# Shaping a minibinder for the ribonuclease P protein

A phenylalanine, large and oily, sits on an early helix of our target, amid a surface rich in lysine and arginine. That target is the protein component of bacterial ribonuclease P.

The target's sequence: MFPKKYRLTKKEDFDRIYKNSYTYNLNYFRISILKNNLDKNRFCVVVSKKVSPLATDRNRIKRRLRYALFSNQAIFPTNIDLLIMVTNRNILNTKSADLQAEFLFLSKKLKNRS

The starting binder, 78 residues long: QSRAEKLIVKLFFELFKKGIDIEAMSPKEFVEAVKEFIKNVPGKLTRDEVREIIDVKGEDMSEKEIEEAVDEVLKAQQ

Modelled complex:
Amino acid sequence: MFPKKYRLTKKEDFDRIYKNSYTYNLNYFRISILKNNLDKNRFCVVVSKKVSPLATDRNRIKRRLRYALFSNQAIFPTNIDLLIMVTNRNILNTKSADLQAEFLFLSKKLKNRS
Amino acid sequence: QSRAEKLIVKLFFELFKKGIDIEAMSPKEFVEAVKEFIKNVPGKLTRDEVREIIDVKGEDMSEKEIEEAVDEVLKAQQ
Repeated sequence: MFPKKYRLTKKEDFDRIYKNSYTYNLNYFRISILKNNLDKNRFCVVVSKKVSPLATDRNRIKRRLRYALFSNQAIFPTNIDLLIMVTNRNILNTKSADLQAEFLFLSKKLKNRS
Repeated sequence: QSRAEKLIVKLFFELFKKGIDIEAMSPKEFVEAVKEFIKNVPGKLTRDEVREIIDVKGEDMSEKEIEEAVDEVLKAQQ
């Protein structure tokens, strides 16, 4: 059970969160971003069963993305929460360099918005 | 982007704001979070939509556990 003070109360709270997040559709995944009030960035990776029915495949993709994020965290703005959602099977055929190029492209987009 | 995908995004950011690490949540904790979250979602979710949300933790659950969780969430909608 979650504490009451952090619970979404009504439709207005729901709409406010949706309006304040930014979504970028990249070649291999979608990234949703929300500013946080912390002194750090947080990342979460979700891989859909649509990508692979094998949990081992999905876990490998999560590890590859987390590693790429961690290795490139200095190029991102501070104070962001980042959710990566992978729903396209094309990520199965990528190399680490492909993922690195995506994060570099994203970092340039994020810096230009500030 | 499906309705379920949009809801997953919102759920994750809601939990992030509360300081909750979804990767560390047990499947049971996650199912309870989904049940609470859907109270604020307009309209009813279909079984397929609920399944897609539960599948976020599906690698830690048997097929039977997933079906039971989906039933539990659908019941909590009403």

All structures and changes in binding here are computed, and none has been checked by experiment. Each step mutates the template, meaning the best binder so far.

## 1. Phe16 to Met and Asp55 to Glu

These positions lie in the binder's first and third helices, and the starting design has no reliable pose from which to read contacts. Is the variant a weaker or stronger partner? Stronger, the prediction says, and it becomes the template.

Met16 rests against target Arg42 and Asp81, its backbone hydrogen-bonding to Arg42, while Glu55 meets target Lys49. Flexible methionine may fit better than a rigid ring, but either mutation could be responsible.

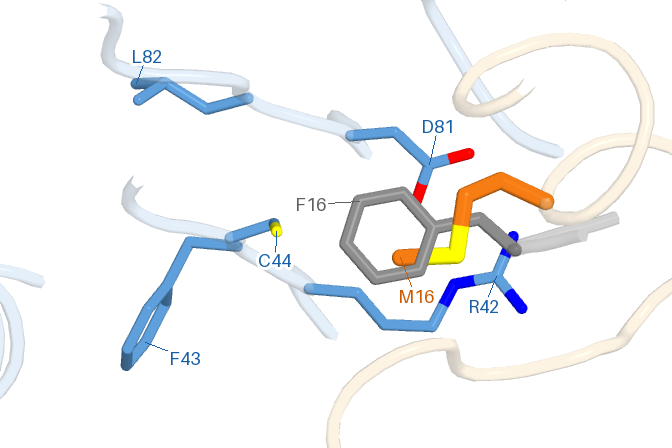
Phe16 to Met near target Arg42, Cys44 and Asp81, with the old side chain gray, the new one orange and target residues blue. Throughout, dashed lines are the polar contacts of just the one model drawn; some don't hold up in repeat predictions, and the text doesn't count them.

## 2. Glu5 to Met

Glu5, in the first helix, forms salt bridges with target Arg30 and Lys50 and touches Met85. Would methionine hurt binding? Yes, it is predicted to hurt badly.

The binder no longer settles into a dependable pose. Methionine offers length without charge, so those salt bridges probably help anchor the helix.

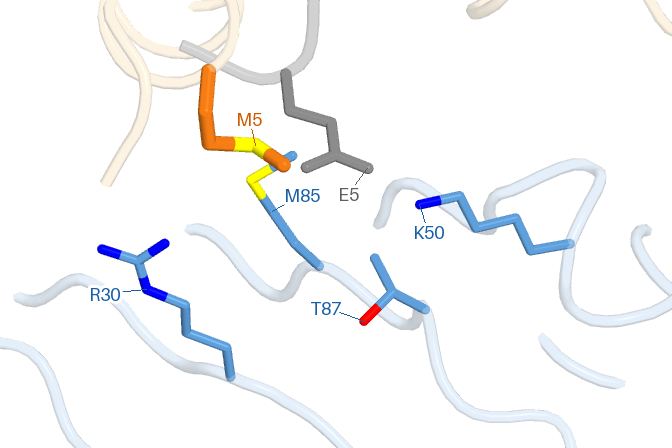
Glu5 to Met near target Arg30, Lys50 and Met85.

## 3. Glu29 to Asp

Glu29, in the second helix, has no lasting contact with the target. Does shortening it improve or spoil binding? It seems to do neither in the model, and the template stays.

Asp29 finds no steady partner either, which may explain the indifference. Elsewhere, Glu55 gains a salt bridge with target Arg58.

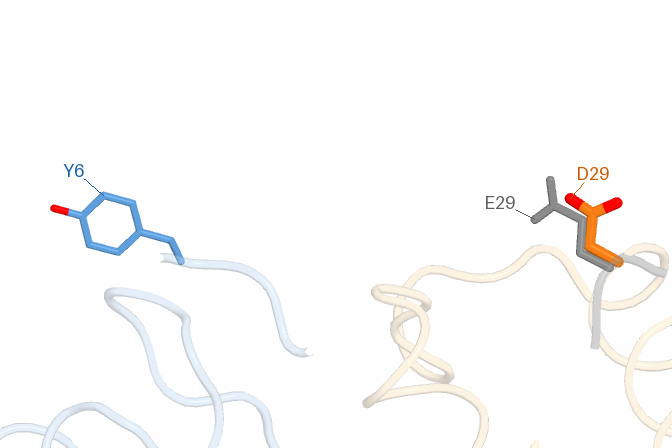
Glu29 to Asp near target Tyr6.

## 4. Lys10 to Asn and Glu59 to Arg

Lys10, in the first helix, lies against target Tyr18, and the loop residue Glu59 pairs with target Lys62 and Arg66. Do these mutations sacrifice binding strength? Yes, predicted strength falls.

The pose becomes uncertain. Arginine would face two positive charges, a plausible cause, though Asn10 may share the blame.

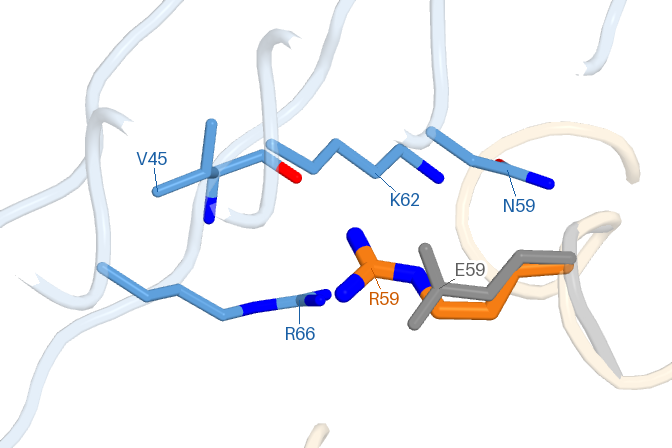
Glu59 to Arg, overlaid on the earlier pose, near target Lys62 and Arg66.

## 5. Glu14 to Leu and Lys18 to Arg

In the first helix, Glu14 touches target Phe14, and Lys18 touches target Leu8. Is this variant a weaker or stronger partner? Stronger, by computation, so both mutations enter the template.

Leu14 nestles among target Leu8, Phe14 and Ile17, an oily patch that should suit it better than an acid. Arg18 keeps the Leu8 contact and hydrogen-bonds to the backbone of target Arg7. Both may contribute.

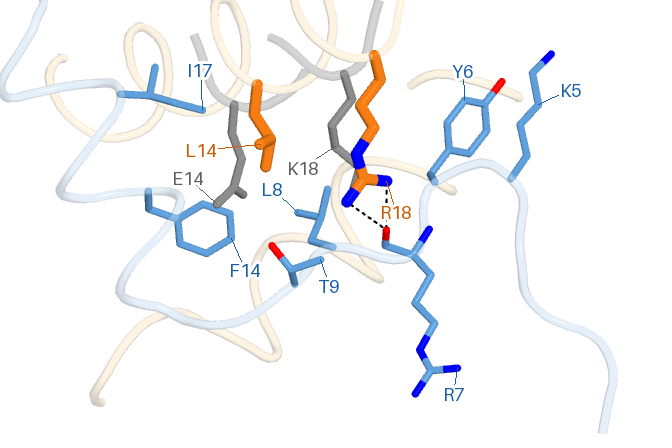
Glu14 to Leu and Lys18 to Arg near target Arg7, Leu8, Phe14 and Ile17.

## 6. Ala33 to Pro and Phe37 to Leu

In the second helix, Ala33 contacts target Tyr6, and Phe37 contacts target Leu8 and Phe14. Would these mutations hurt? No, the model shows no real effect, and neither is kept.

Pro33 only grazes target Phe2 and Leu8, and Leu37 just brushes Leu8. Glu36 now leans on that same leucine, perhaps making up for the lost packing.

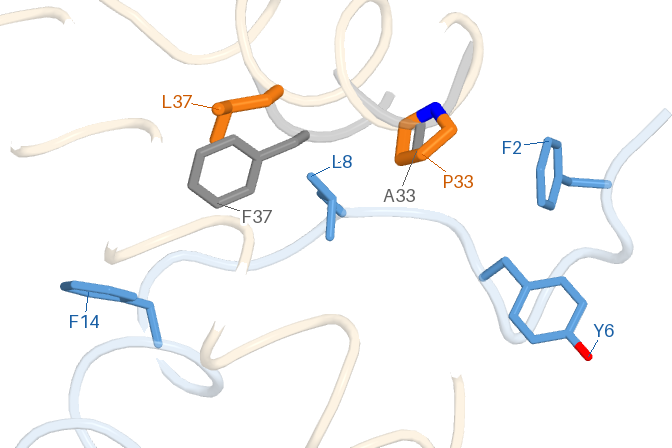
Ala33 to Pro and Phe37 to Leu near target Phe2, Tyr6, Leu8 and Phe14.

## 7. Phe13 to Arg and Glu55 to Asp

Phe13, in the first helix, sits among target Ile17, Ser21, Ser32, Ile33, Leu34 and Asp81. Glu55 has a salt bridge with target Lys49. Does the pair improve or spoil binding? It is predicted to spoil it.

Arg13 touches target Ile17 and Tyr18 and hydrogen-bonds to Ser21, abandoning the rest of the pocket. Asp55 switches to target Arg58 and Lys62. Vacating the pocket looks costly, but the two effects cannot be separated.

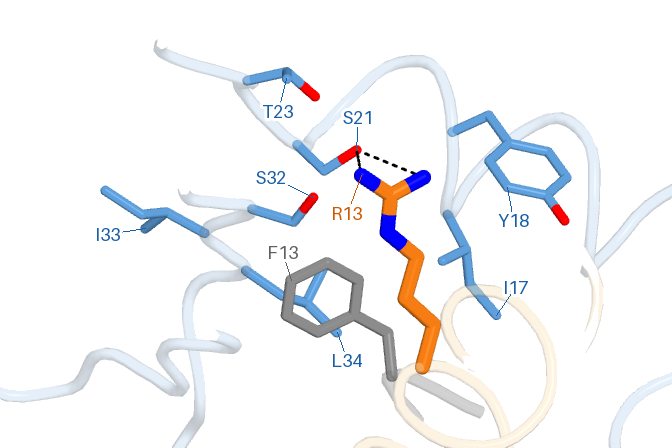
Phe13 to Arg near target Ile17, Tyr18, Ser21 and Leu34.

## 8. Glu5 to Lys and Ile8 to Val

Glu5 pairs with target Lys50, and both it and its helix neighbor Ile8 touch target Met85. Is binding strength sacrificed? Yes, a great deal of it, according to the prediction.

Val8 still reaches Met85, but Lys5 merely skims target Thr87. The pose shifts, and binder Phe12 leaves target Cys44, Asp81 and Leu82. Reversing the charge at position 5 is the likelier cause, given step 2.

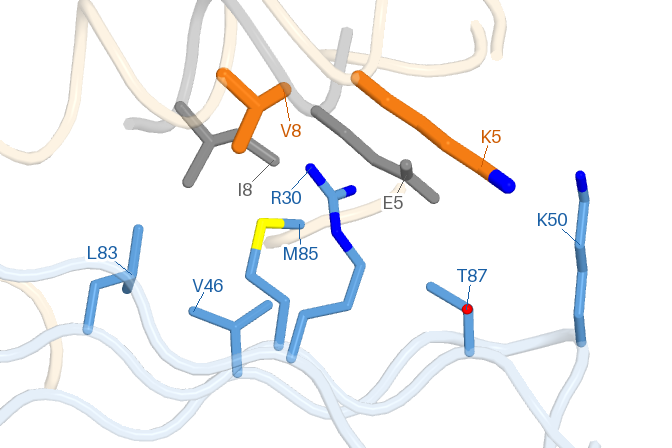
Glu5 to Lys and Ile8 to Val near target Arg30, Lys50, Met85 and Thr87.

## 9. Lys10 to Leu and Phe13 to Trp

Lys10 pairs with target Asp15 and touches Tyr18, while Phe13 occupies its pocket. Is the variant a weaker or stronger partner? Weaker, it appears from the model.

Leu10 gives up the salt bridge and lies against target Phe14, Ile17 and Tyr18. Trp13 keeps all the phenylalanine's neighbors. The larger ring may crowd them, but the contacts alone do not explain the decline.

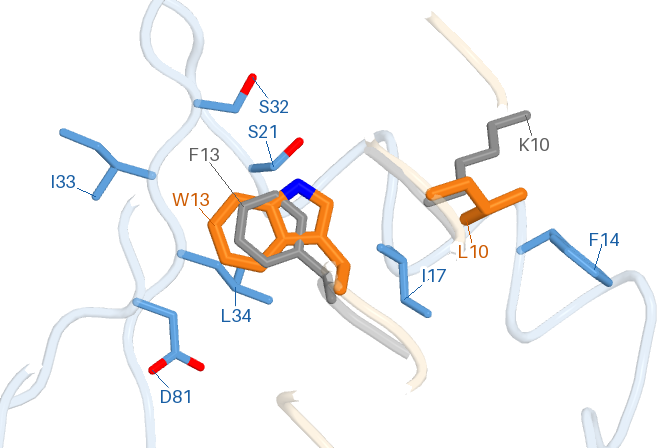
Lys10 to Leu and Phe13 to Trp near target Phe14, Ile17, Ser32 and Leu34.

## 10. Leu14 to Val and Glu59 to Asp

Leu14 touches target Leu8, Phe14 and Ile17, and Glu59 pairs with target Lys62 and Arg66. Would trimming both hurt? No, predicted binding hardly moves, and the template stands.

Val14 loses only Leu8, while Asp59 pairs with target Arg58 and Lys62. This basic patch apparently offers a shorter acid alternative partners.

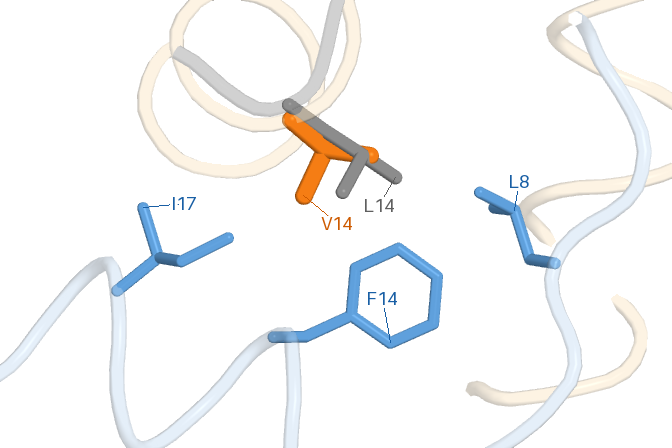
Leu14 to Val near target Leu8, Phe14 and Ile17.

## 11. Ile8 to Leu and Leu14 to Val

Ile8 rests on target Met85, and Leu14 on its oily patch. Do these conservative mutations improve or spoil binding? They spoil it, computationally.

Binder Leu8 still meets Met85, but Val14 now touches only target Phe14. Since valine was tolerated in step 10, the changed shape at position 8 is suspect, possibly by disturbing how the helix sits.

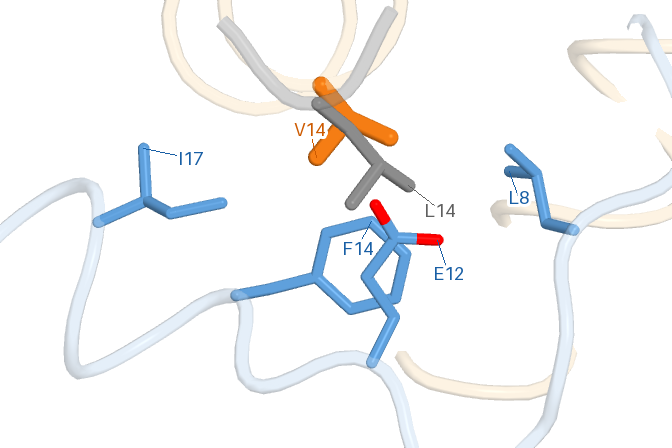
Leu14 to Val near target Leu8, Glu12, Phe14 and Ile17.

## 12. Glu5 to Asp and Glu36 to Ser

Glu5 contacts target Lys50 and Met85, and Glu36, in the second helix, touches target Tyr6. Does this pair sacrifice strength? Yes, the modelled binding weakens.

Ser36 touches target Arg7 and hydrogen-bonds to the backbone of Leu8. Asp5 stays by Met85 but loses the salt bridge. Position 5 may need reach as well as charge, though Ser36 could also matter.

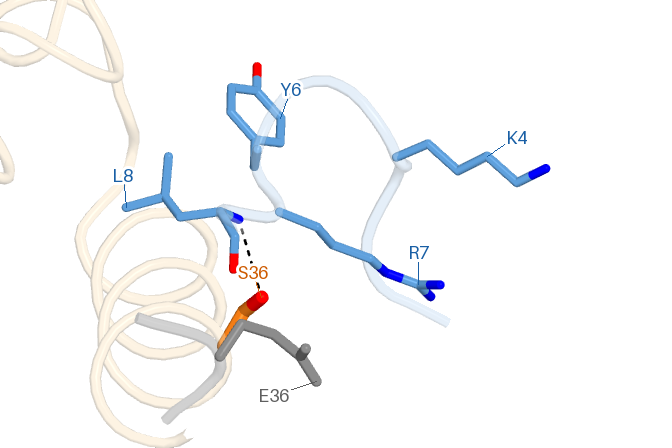
Glu36 to Ser near target Tyr6, Arg7 and Leu8.

## 13. Glu29 to His

In the current template, Glu29 leans on target Tyr6. Does histidine make a weaker or stronger partner? Apparently neither, in the prediction, so it is not adopted.

His29 keeps the contact and adds a hydrogen bond to Tyr6. At the interface's edge, such a bond probably just replaces one with water.

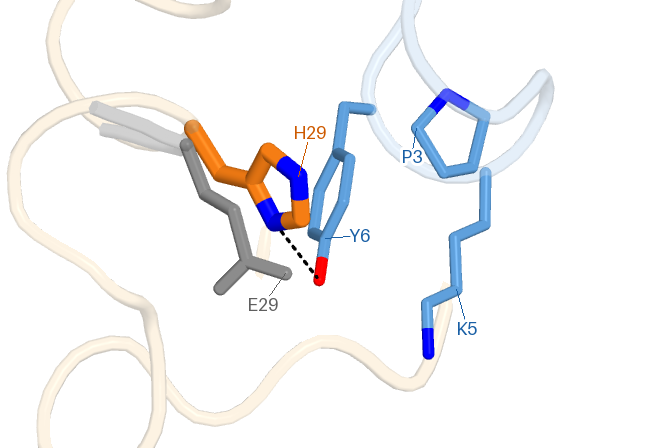
Glu29 to His near target Pro3, Lys5 and Tyr6.

## 14. Glu5 to Tyr and Arg18 to Leu

Glu5 pairs with target Lys50, while Arg18 holds the backbone of target Arg7 and touches Leu8. Would these replacements hurt? Yes, the predicted loss is large.

Tyr5 contacts target Thr23, Arg30 and Met85 and hydrogen-bonds to Ser32, while Leu18 moves to target Tyr6. The new contacts seem unable to repay the lost salt bridge and backbone bond.

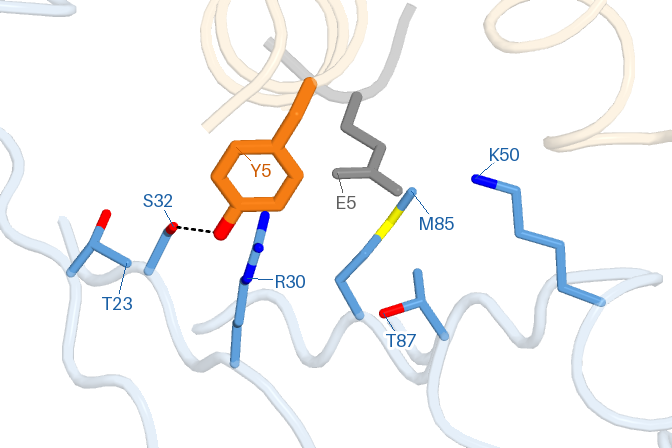
Glu5 to Tyr near target Thr23, Arg30, Ser32 and Met85.

## 15. Leu15 to Gln

Leu15, in the first helix, only brushes target Tyr6. Does glutamine improve or spoil binding? The computation says it spoils it.

Gln15 makes no persistent target contact. So little is lost that the interface hardly explains the result; leucine may instead support the binder's own fold.

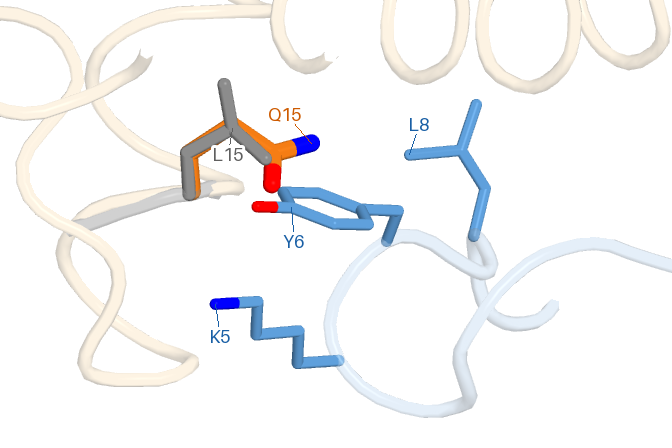
Leu15 to Gln near target Lys5, Tyr6 and Leu8.

## 16. Lys10 to Ile and Ile22 to Val

Lys10 contacts target Asp15 and Tyr18, and the loop residue Ile22 grazes target Cys44. Is strength sacrificed here? No, predicted strength improves, and this becomes the template.

Ile10 covers target Phe14, Ile17 and Tyr18, Val22 has no steady contact, and binder Phe13 gains target Leu83. Hydrophobic packing may outweigh the lost salt bridge. Leucine made the same contacts in step 9, where Trp13 may have masked a benefit, but neither step isolates position 10.

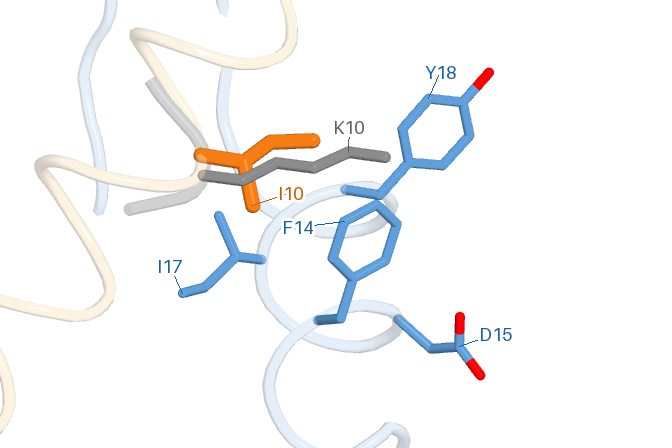
Lys10 to Ile near target Phe14, Asp15, Ile17 and Tyr18.

## 17. Lys17 to Glu

Lys17, in the first helix, forms a salt bridge with target Asp13. Does reversing its charge give a weaker or stronger partner? Stronger, the model indicates, and the template takes it up.

Glu17 pairs with target Arg16 instead, although it lies close to the like charge of target Asp81. The target's generally positive surface may tip the balance toward an acid.

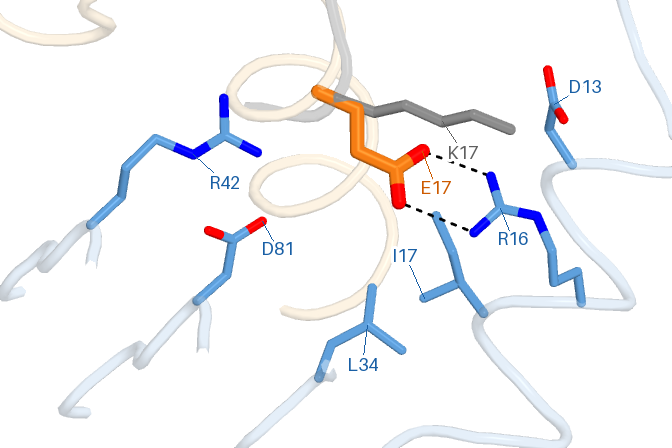
Lys17 to Glu near target Asp13, Arg16 and Asp81.

## 18. Phe13 to Lys

Phe13 fills the pocket between target Ile17 and the strands carrying Leu34 and Leu83. Would lysine hurt binding? Yes, severely, by prediction.

Lys13 retains target Ile17 and Ser21 and hydrogen-bonds to the backbone of Ile33, but loses the other pocket contacts. This lone mutation suggests that a slender, charged chain cannot replace the ring.

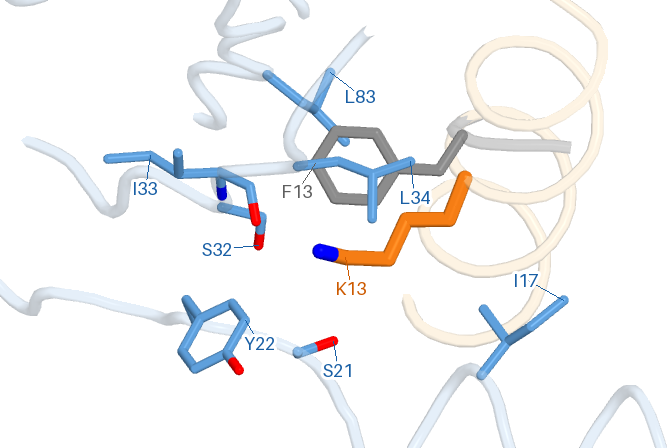
Phe13 to Lys near target Ile17, Ser21, Ile33, Leu34 and Leu83.

## 19. Val56 to Ala

Val56, in the third helix, scarcely reaches target Val46. Does alanine improve or spoil binding? It is predicted to improve it, and the mutation is kept.

Ala56 lightly touches target Val46, Val47 and Ser48. Elsewhere, binder Phe13 gains target Leu82 and Asn40 gains target Thr9, while Glu59 loses its salt bridge to target Lys62. A smaller side chain may let the binder settle differently, but the local contacts give no clear reason.

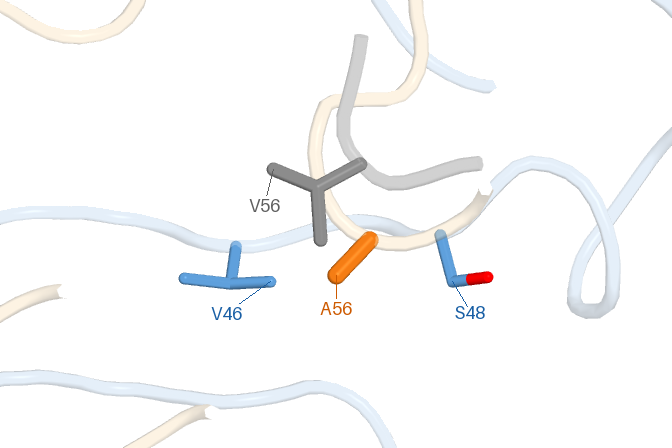
Val56 to Ala near target Val46 and Ser48.

## What the target wants

The best design comes from step 19 and is predicted to bind far better than the start, with a confidently modelled interface. It carries Ile10, Leu14, Met16, Glu17, Arg18, Val22, Glu55 and Ala56.

Its sequence: QSRAEKLIVILFFLLMERGIDVEAMSPKEFVEAVKEFIKNVPGKLTRDEVREIIEAKGEDMSEKEIEEAVDEVLKAQQ

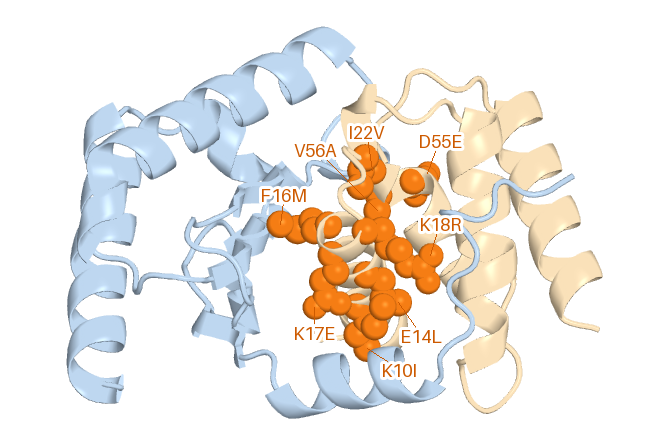
The final complex, with the target pale blue, the binder pale orange and side chains that differ from the start as orange spheres.

The predictions favor an interface built on the binder's first helix, with phenylalanine at position 13 in the pocket by target Ile17 and Leu34. Hydrophobic residues at 10 and 14 cover the patch around target Phe14, while Ile8, Phe12 and Met16 lie against the target's strands. Leucine is preferred to glutamine at 15, and Arg18 supplies a hydrogen bond to the target's backbone.

Around this core, the models favor glutamate at 5, facing target Arg30 or Lys50, and at 17, facing target Arg16. Further acids at 23, 52 and 55 lie by the target's basic residues, with a small side chain preferred at 56. Position 29 appears forgiving.

The predictions argue most firmly against removing the acid at 5 or putting a positive charge at 13. More tentatively, since these came in pairs, they discourage shortening Glu5, enlarging Phe13, reshaping Ile8 and placing arginine at 59.